# Substitutions in a nanobody against a bacterial DUF2087 protein

The starting design is a 123-residue nanobody, modelled against a mostly loop-and-strand patch on a bacterial DUF2087 domain-containing protein. Every structure and binding change here comes from a computer model judging predicted interfaces, not from measurement.

Target sequence: MDDALKPYLDAESRITRWPTRKMKQDRAPLLAYLAAKFALGTFYNEKQVNELLKQWHTFEDWALLRRELIEQGYLQRNANGQAYWRTPGEKAYQDKEF

Starting nanobody: QVQLQESGGGLVQAGSSLRLACAATGSLSRFGLVGWYRQAPGKQRGMVAIISSDGFAVYADSVKGRFTISRDNAKNTVYLQMNSLKPEDTATYYCHAELKGVTVDYSGEGIYWGQGTQVTVSS

Co-folded model of the target and the binder:
């Protein structure tokens, strides 16, 4: 577990807050942590993405987290949003930069 | 050990068709997603088409209607039929496979890539 994440996790390993602008360097490890909760080899619809995110954070803003996962390249989706899938491989190398 | 071997690439004129094949060692049925990514010089590797074990396929907008992905589990092979090829389809095409159910970290376990096959479309 990345030591930068520990202040953001509760006893059940859920994310308790979104890093502020002053701490934005913590956002990438936090998104990588969330992305790892998605199974490889699997298509998710948006409802399934939201339900998974609800399991792993406490501040009721799965729309923010879903948007960030897509925009920062941790998840992919098709144009109409019918399917989401975890970005293969390359994002893990970006996370190691931290 | 999983190995993916692409074939069917080549140099063709615009408007032509090609069929790529990717042979997998072992059983293709253990993969939840299989498909094709491509990379042109100076660009990032991008998804072209992926298909689930249930047969649901997703295509990049730039190839939708022209490319068709299929999988033949009996032959452990994934195919990409590429019709109406354009110069912008020029790239190295990589076969891609992901094991079902892997959720532990981004160590690369459960993700497999072929060596790539070149497709060049001249105008």
């Amino acid at each position: 577990m990345d030591d930068a994440l520990k202040p953001y996790l509760d006893a059940e390993s859920r994310i308790t807050r979104w890093p502020t602008r002053k701490m934005k360097q913590d956002r990438a490890p936090l998104l990588a942590y969330l992305a790892a909760k998605f199974a490889l080899g699997t298509f998710y619809n948006e409802k399934q993405v939201n339900e998974l995110l609800k399991q792993w954070h406490t501040f009721e803003d799965w729309a923010l987290l879903r948007r960030e996962l897509i925009e920062q390249g941790y998840l992919q989706r098709n144009a109409n949003g019918q399917a989401y899938w975890r970005t293969p491989g390359e994002k893990a190398y970006q996370d190691k930069e931290f | 050990q999983v190995q993916l071997q692409e074939s069917g690439g080549g140099l063709v004129q615009a408007g032509s068709s090609l069929r790529l094949a990717c042979a997998a060692t072992g059983s293709l049925s253990r993969f939840g997603l299989v498909g094709w990514y491509r990379q042109a010089p100076g660009k990032q590797r991008g998804m072209v088409a992926i298909i689930s074990s249930d047969g649901f396929a997703v295509y990049a907008d730039s190839v939708k209607g022209r490319f068709t992905i299929s999988r033949d589990n009996a032959k452990n092979t994934v195919y990409l039929q590429m019709n109406s090829l354009k110069p912008e389809d020029t790239a190295t095409y990589y076969c891609h496979a992901e094991l079902k159910g892997v959720t532990v970290d981004y160590s690369g376990e459960g993700i497999y890539w072929g060596q790539g096959t070149q497709v060049t479309v001249s105008s």

Numbering runs sequentially along each chain rather than following an antibody scheme.

The nanobody's CDR1 residue L33 lies against target G41, T42 and F43. From CDR2, I50, S52, F56 and V58 gather around F43, while I50, V58 and framework M47 cover target W85. Binder Y37, H96, I111 and W113 meet target P88. CDR3 also follows the target loop at A39 to G41, where binder G101 and V102 make backbone hydrogen bonds with L40, and E98 hydrogen-bonds to the G41 backbone.

## Step 1: G32I+I50Y

Binder G32 only grazes target G41, while I50 packs against F43 and W85. With both enlarged, the predicted effect is strongly negative.

The variant has no reliable pose. Tyrosine may crowd the target's aromatic rings, or isoleucine may disturb CDR1, but the pair does not separate these possibilities. The starting design remains the running best.

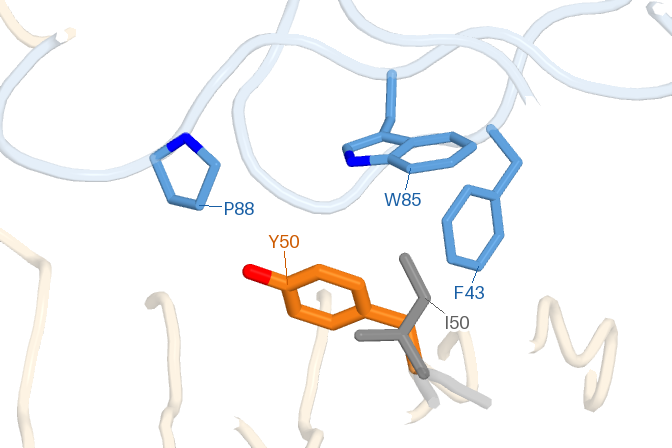
I50Y beside target F43, W85 and P88, with the old side chain gray, the new one orange and target residues blue. These views use one predicted model apiece and draw its polar contacts as dashes; the text follows the consensus of the predictions, so the two can differ.

## Step 2: I111A

This substitution shortens a CDR3 side chain that rests on target L40 and P88. Its predicted effect is positive, and it becomes the running best.

A111 merely brushes L40, while binder V58 gains contact with target N78. Removing bulk may let the nanobody settle more comfortably, though the contacts do not establish that.

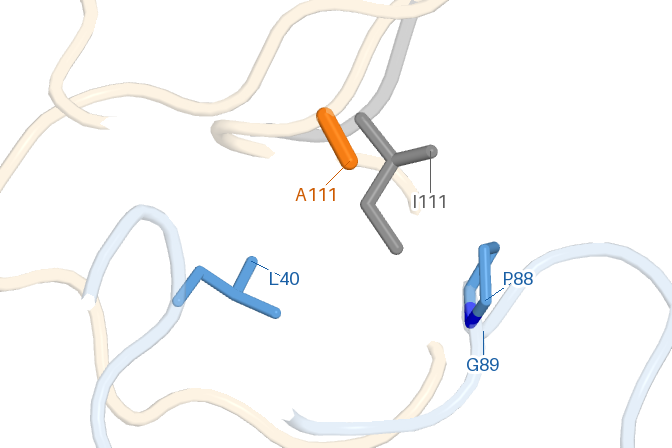
I111A with target L40, P88 and G89.

## Step 3: G101Y+T103I

Binder G101 forms a backbone hydrogen bond with target L40, and T103 sits against A39. The predicted effect of replacing both is large and negative, so neither is kept.

The model cannot place this variant confidently. Glycine allows backbone angles that tyrosine disfavors, so losing it could upset the pairing with L40, although T103I may also contribute.

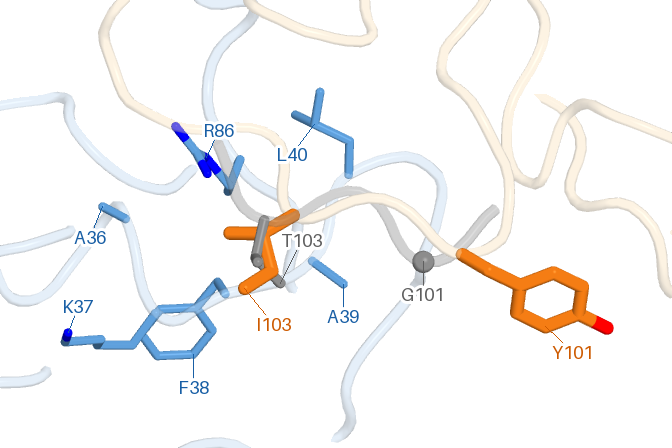
G101Y+T103I laid onto the earlier design's pose, with target A36 through L40 and R86.

## Step 4: L33A+I50K

Binder L33 covers target G41, T42 and F43, and I50 covers F43 and W85. Here the predicted effect is sharply negative, and the running best stands.

No dependable pose emerges. Alanine removes hydrophobic surface, and lysine brings a charge to a position that is probably buried. Either could undermine the packing around F43.

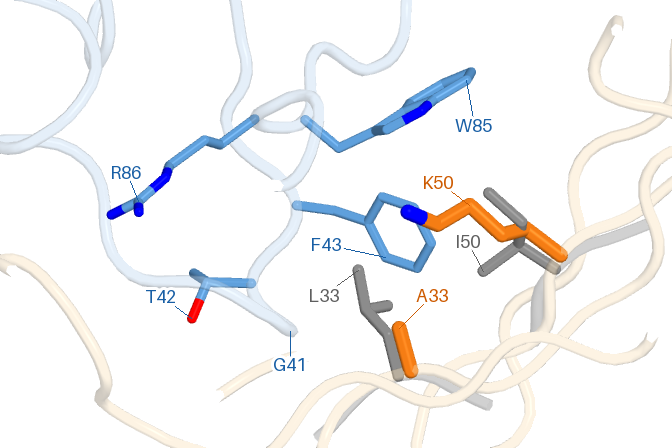
L33A+I50K near target G41, T42, F43, W85 and R86.

## Step 5: L99A+D105A

In CDR3, L99 lightly touches target L40 and G41, while D105 packs against A36. Trimming both has a roughly neutral predicted effect, and the pair is not carried forward.

A99 keeps the same faint contacts, and A105 skims target L40 and Y93. Neither original side chain seems essential in this setting.

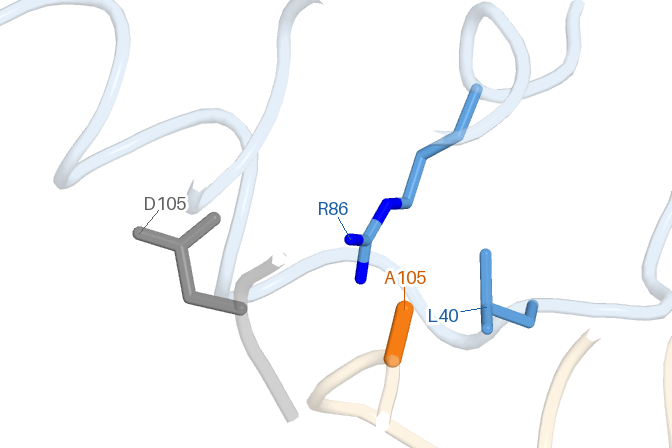
D105A with target L40 and R86, the old binder laid onto the new pose.

## Step 6: S52D+V104P

Binder S52 sits against target F43, and V104 just reaches R86. Together the substitutions have a positive predicted effect, making this the running best.

The pose shifts, with D52 still on F43 and P104 grazing target A36. Proline restricts the backbone and might hold CDR3 in a useful shape. However, the contacts offer no clear explanation, and neither substitution can be credited alone.

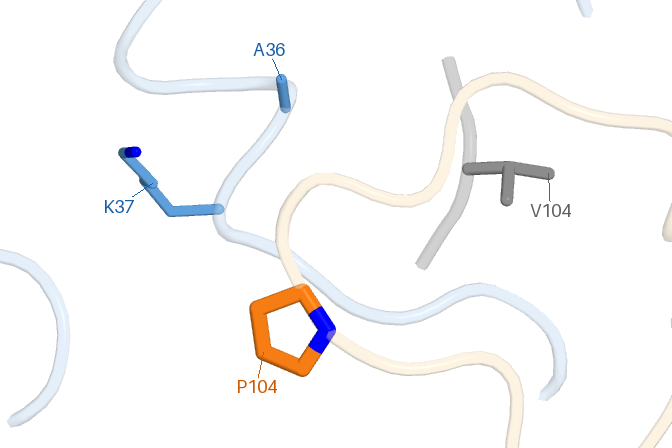
V104P near target A36 and K37, the old binder laid onto the new pose.

## Step 7: D105G

Binder D105 now has only glancing contact with target A36 and K37. Removing its side chain leaves the predicted effect close to neutral, so aspartate stays.

The pose moves, and G105 has no consistent contact with the target. Apparently there is little interaction here to lose.

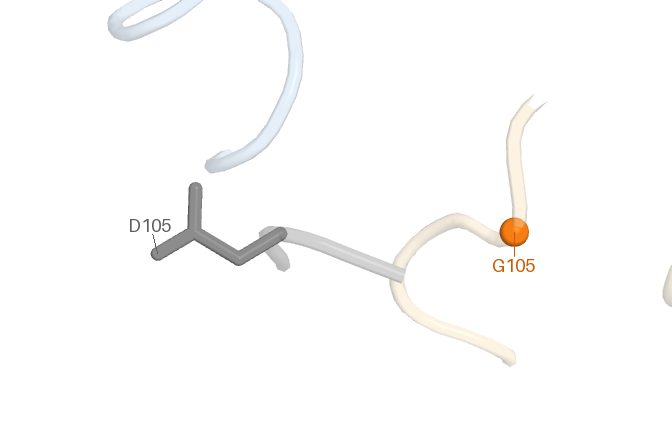
D105G with the old binder laid onto the new pose and no target residue close enough to draw.

## Step 8: L33R+D105P

Arginine replaces the binder leucine lying on target G41, T42 and F43, and proline replaces the aspartate skimming A36 and K37. The predicted effect is heavily negative, and both are discarded.

In a shifted pose, R33 packs against G41, F43 and W85. It hydrogen-bonds to the target R86 backbone, while the backbones of binder P104 and P105 also bond to R86. Binder F56 gains target A83 and T103 gains A39, but V58 loses N78. New contacts evidently need not mean a better interface: burying arginine's charge among aromatic residues may cost more than they repay.

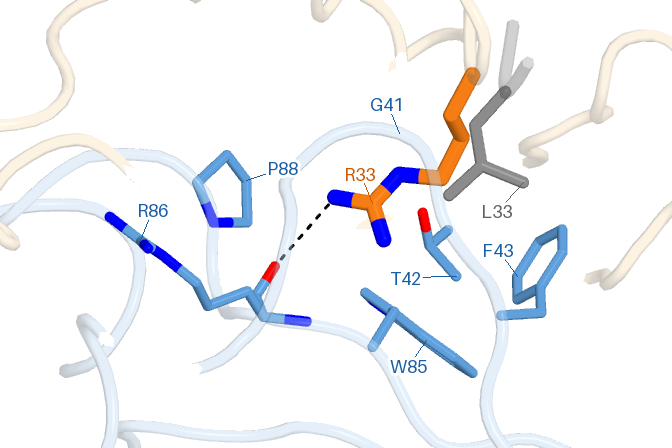
L33R among target G41, T42, F43, W85, R86 and P88.

## Step 9: G32D

Binder G32, which scarcely meets target G41, becomes aspartate. A strongly negative predicted effect follows, leaving the running best unchanged.

The model finds no convincing pose. Since this substitution comes alone, position 32 is clearly sensitive despite its slight contact. CDR1 may need glycine's flexibility or lack room for a side chain, which would also fit step 1.

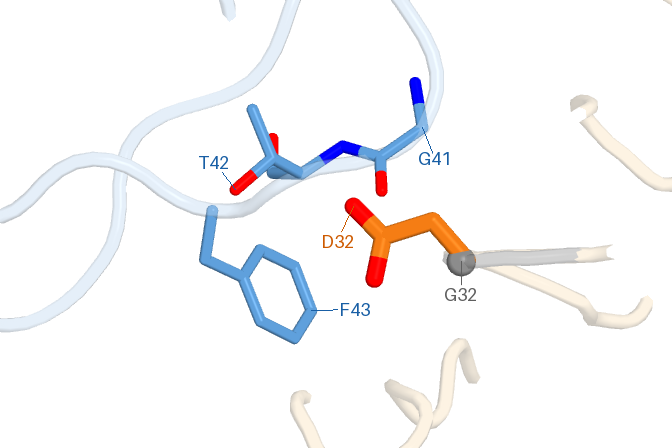
G32D laid onto the earlier design's pose, beside target G41, T42 and F43.

## Step 10: D105P

Proline alone now replaces binder D105, with its faint contacts to target A36 and K37. The predicted effect is essentially neutral, and it is not adopted.

P105 packs against target F98, while binder P104 gains A36 and Y106 gains L40, without a net benefit. Because proline is tolerated here, L33R is the likely cause of the loss in step 8.

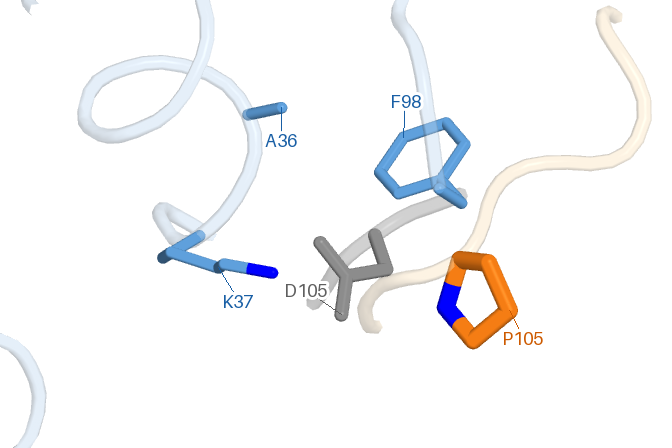
D105P with target A36, K37 and F98.

## Step 11: T103F+D105E

In the running best, T103 has no stable target contact and D105 still only brushes A36 and K37. For this pair the predicted effect is positive, and both are carried forward.

The pose adjusts, and F103 lies across target K37, F38 and A39. E105 packs against A36 and forms a salt bridge with target R86. The ring plausibly covers surface that threonine cannot, while glutamate's extra methylene may bring its charge within reach of the arginine. Their separate shares are unknown.

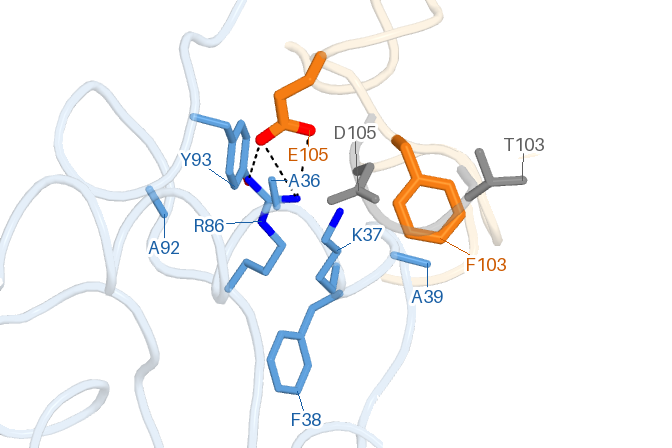
T103F+D105E with target A36 through A39, R86, A92 and Y93, the old binder laid onto the new pose.

## Step 12: F103T+G108D

Binder F103, spanning target K37 to A39, returns to threonine, and G108, which has no steady target contact, becomes aspartate. The predicted effect is negative, so the running best holds.

In the altered pose, T103 packs only against A39, and binder V102 loses its packing on L40. The D108 backbone gains a hydrogen bond to target Y93. Losing the ring is a reasonable explanation, but G108D could also reshape the loop.

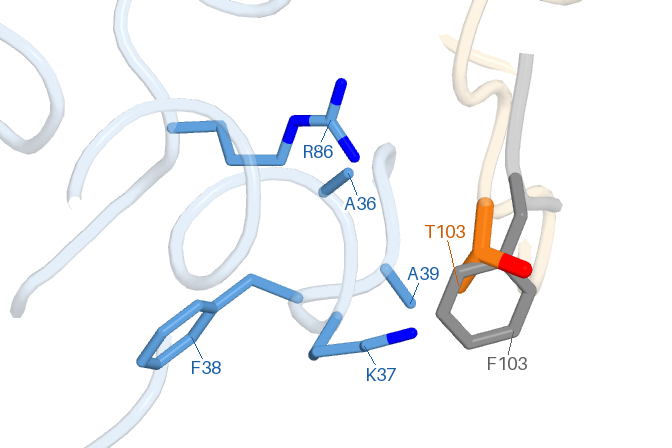
F103T near target A36 through A39 and R86.

## Step 13: F103T+E105A

This step removes the binder's ring from target K37, F38 and A39, along with the glutamate that meets A36 and R86. The pair has a negative predicted effect and is dropped.

T103 and A105 only skim the helix and loop, and the salt bridge is gone. This supports the value of F103 and E105 together without isolating either.

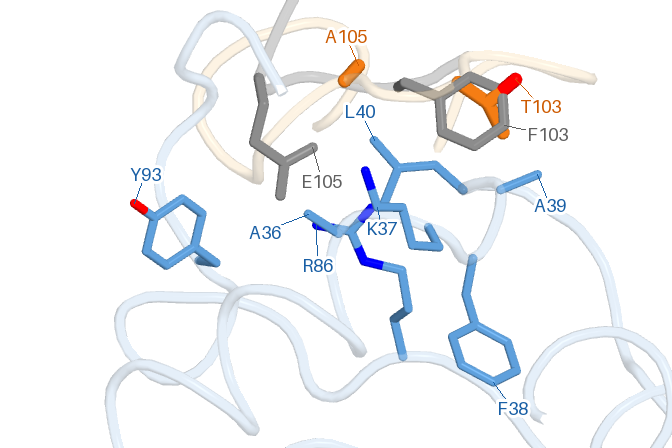
F103T+E105A with target A36 through L40, R86 and Y93.

## Step 14: L33G+L99V

Binder L33 packs along target G41 to F43, whereas L99 barely reaches L40 and G41. Shrinking both gives a severely negative predicted effect, and neither is retained.

No pose is trustworthy. L33G is the likelier cause, since position 99 accepted alanine in step 5 and other replacements of L33 also accompanied large losses.

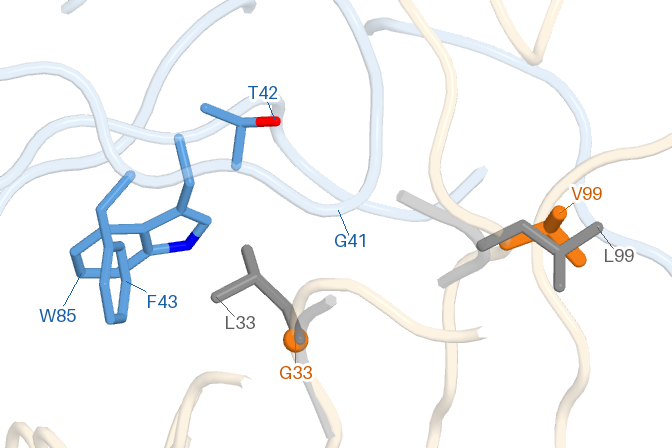
L33G+L99V laid onto the earlier design's pose, with target G41, T42, F43 and W85.

## Step 15: I50L

Binder I50, against target F43 and W85, is exchanged for its isomer. The predicted effect is about neutral, so isoleucine stays.

L50 keeps both contacts, and the binder's E105 backbone gains a hydrogen bond to target R86. A similarly sized aliphatic residue seems to suffice. That fits the losses with tyrosine and lysine, though both came with other substitutions.

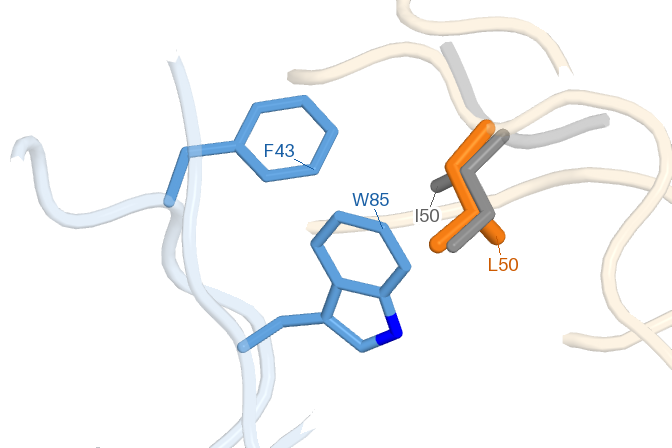
I50L against target F43 and W85.

## Step 16: K100L+E105W

Binder K100 lightly touches target L40, G41 and T42, while E105 packs against A36 and pairs with R86. The predicted effect comes out negative, and the pair is not kept.

L100 has the same marginal contacts. W105 retains A36 and binder P104 gains packing on R86, but the salt bridge disappears. That lost charge pairing is a plausible cause, although tryptophan's bulk or K100L could also matter.

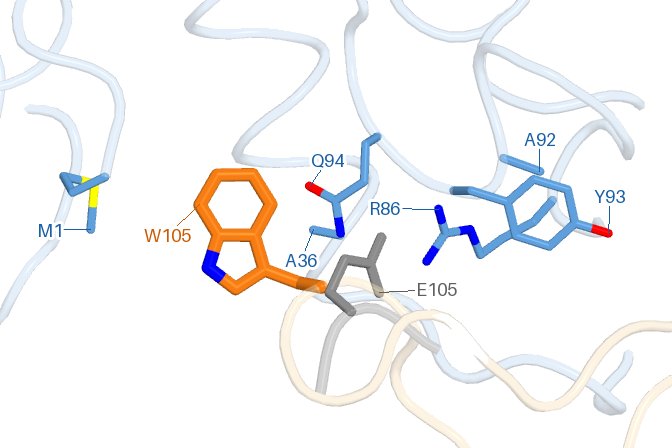
E105W near target M1, A36, R86, A92, Y93 and Q94.

## The resulting design

The overall best is the design from step 11, carrying S52D+T103F+V104P+D105E+I111A. Its predicted binding is far better than the starting design's, and its interface is modelled with confidence.

Final nanobody: QVQLQESGGGLVQAGSSLRLACAATGSLSRFGLVGWYRQAPGKQRGMVAIIDSDGFAVYADSVKGRFTISRDNAKNTVYLQMNSLKPEDTATYYCHAELKGVFPEYSGEGAYWGQGTQVTVSS

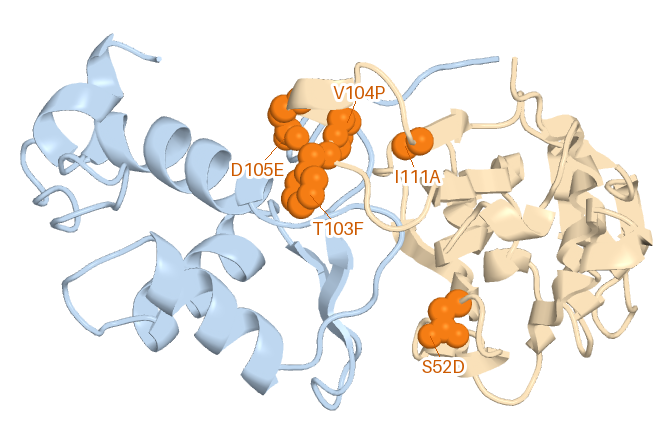
The whole final complex, with the target pale blue, the binder pale orange and side chains that differ from the start as orange spheres.

## What this target wants from a binder

The predictions favor hydrophobic coverage of target F43 and W85, with leucine at binder position 33 and isoleucine or leucine at 50, supported by M47, F56 and V58. Binder Y37, H96 and W113 cover target P88, and nearby position 111 does better as alanine than isoleucine.

Along target L40 and G41, the favored design keeps the hydrogen bonds from binder E98, G101 and V102. It adds an aromatic ring at 103 over target K37 to A39, together with a glutamate at 105 that reaches R86. D52 and P104 are likewise favored as a pair.

The predictions argue most clearly against replacing binder G32 or shrinking or charging L33. With less certainty, they also discourage bulk or charge at 50, a large side chain at 101, and giving up F103 or E105.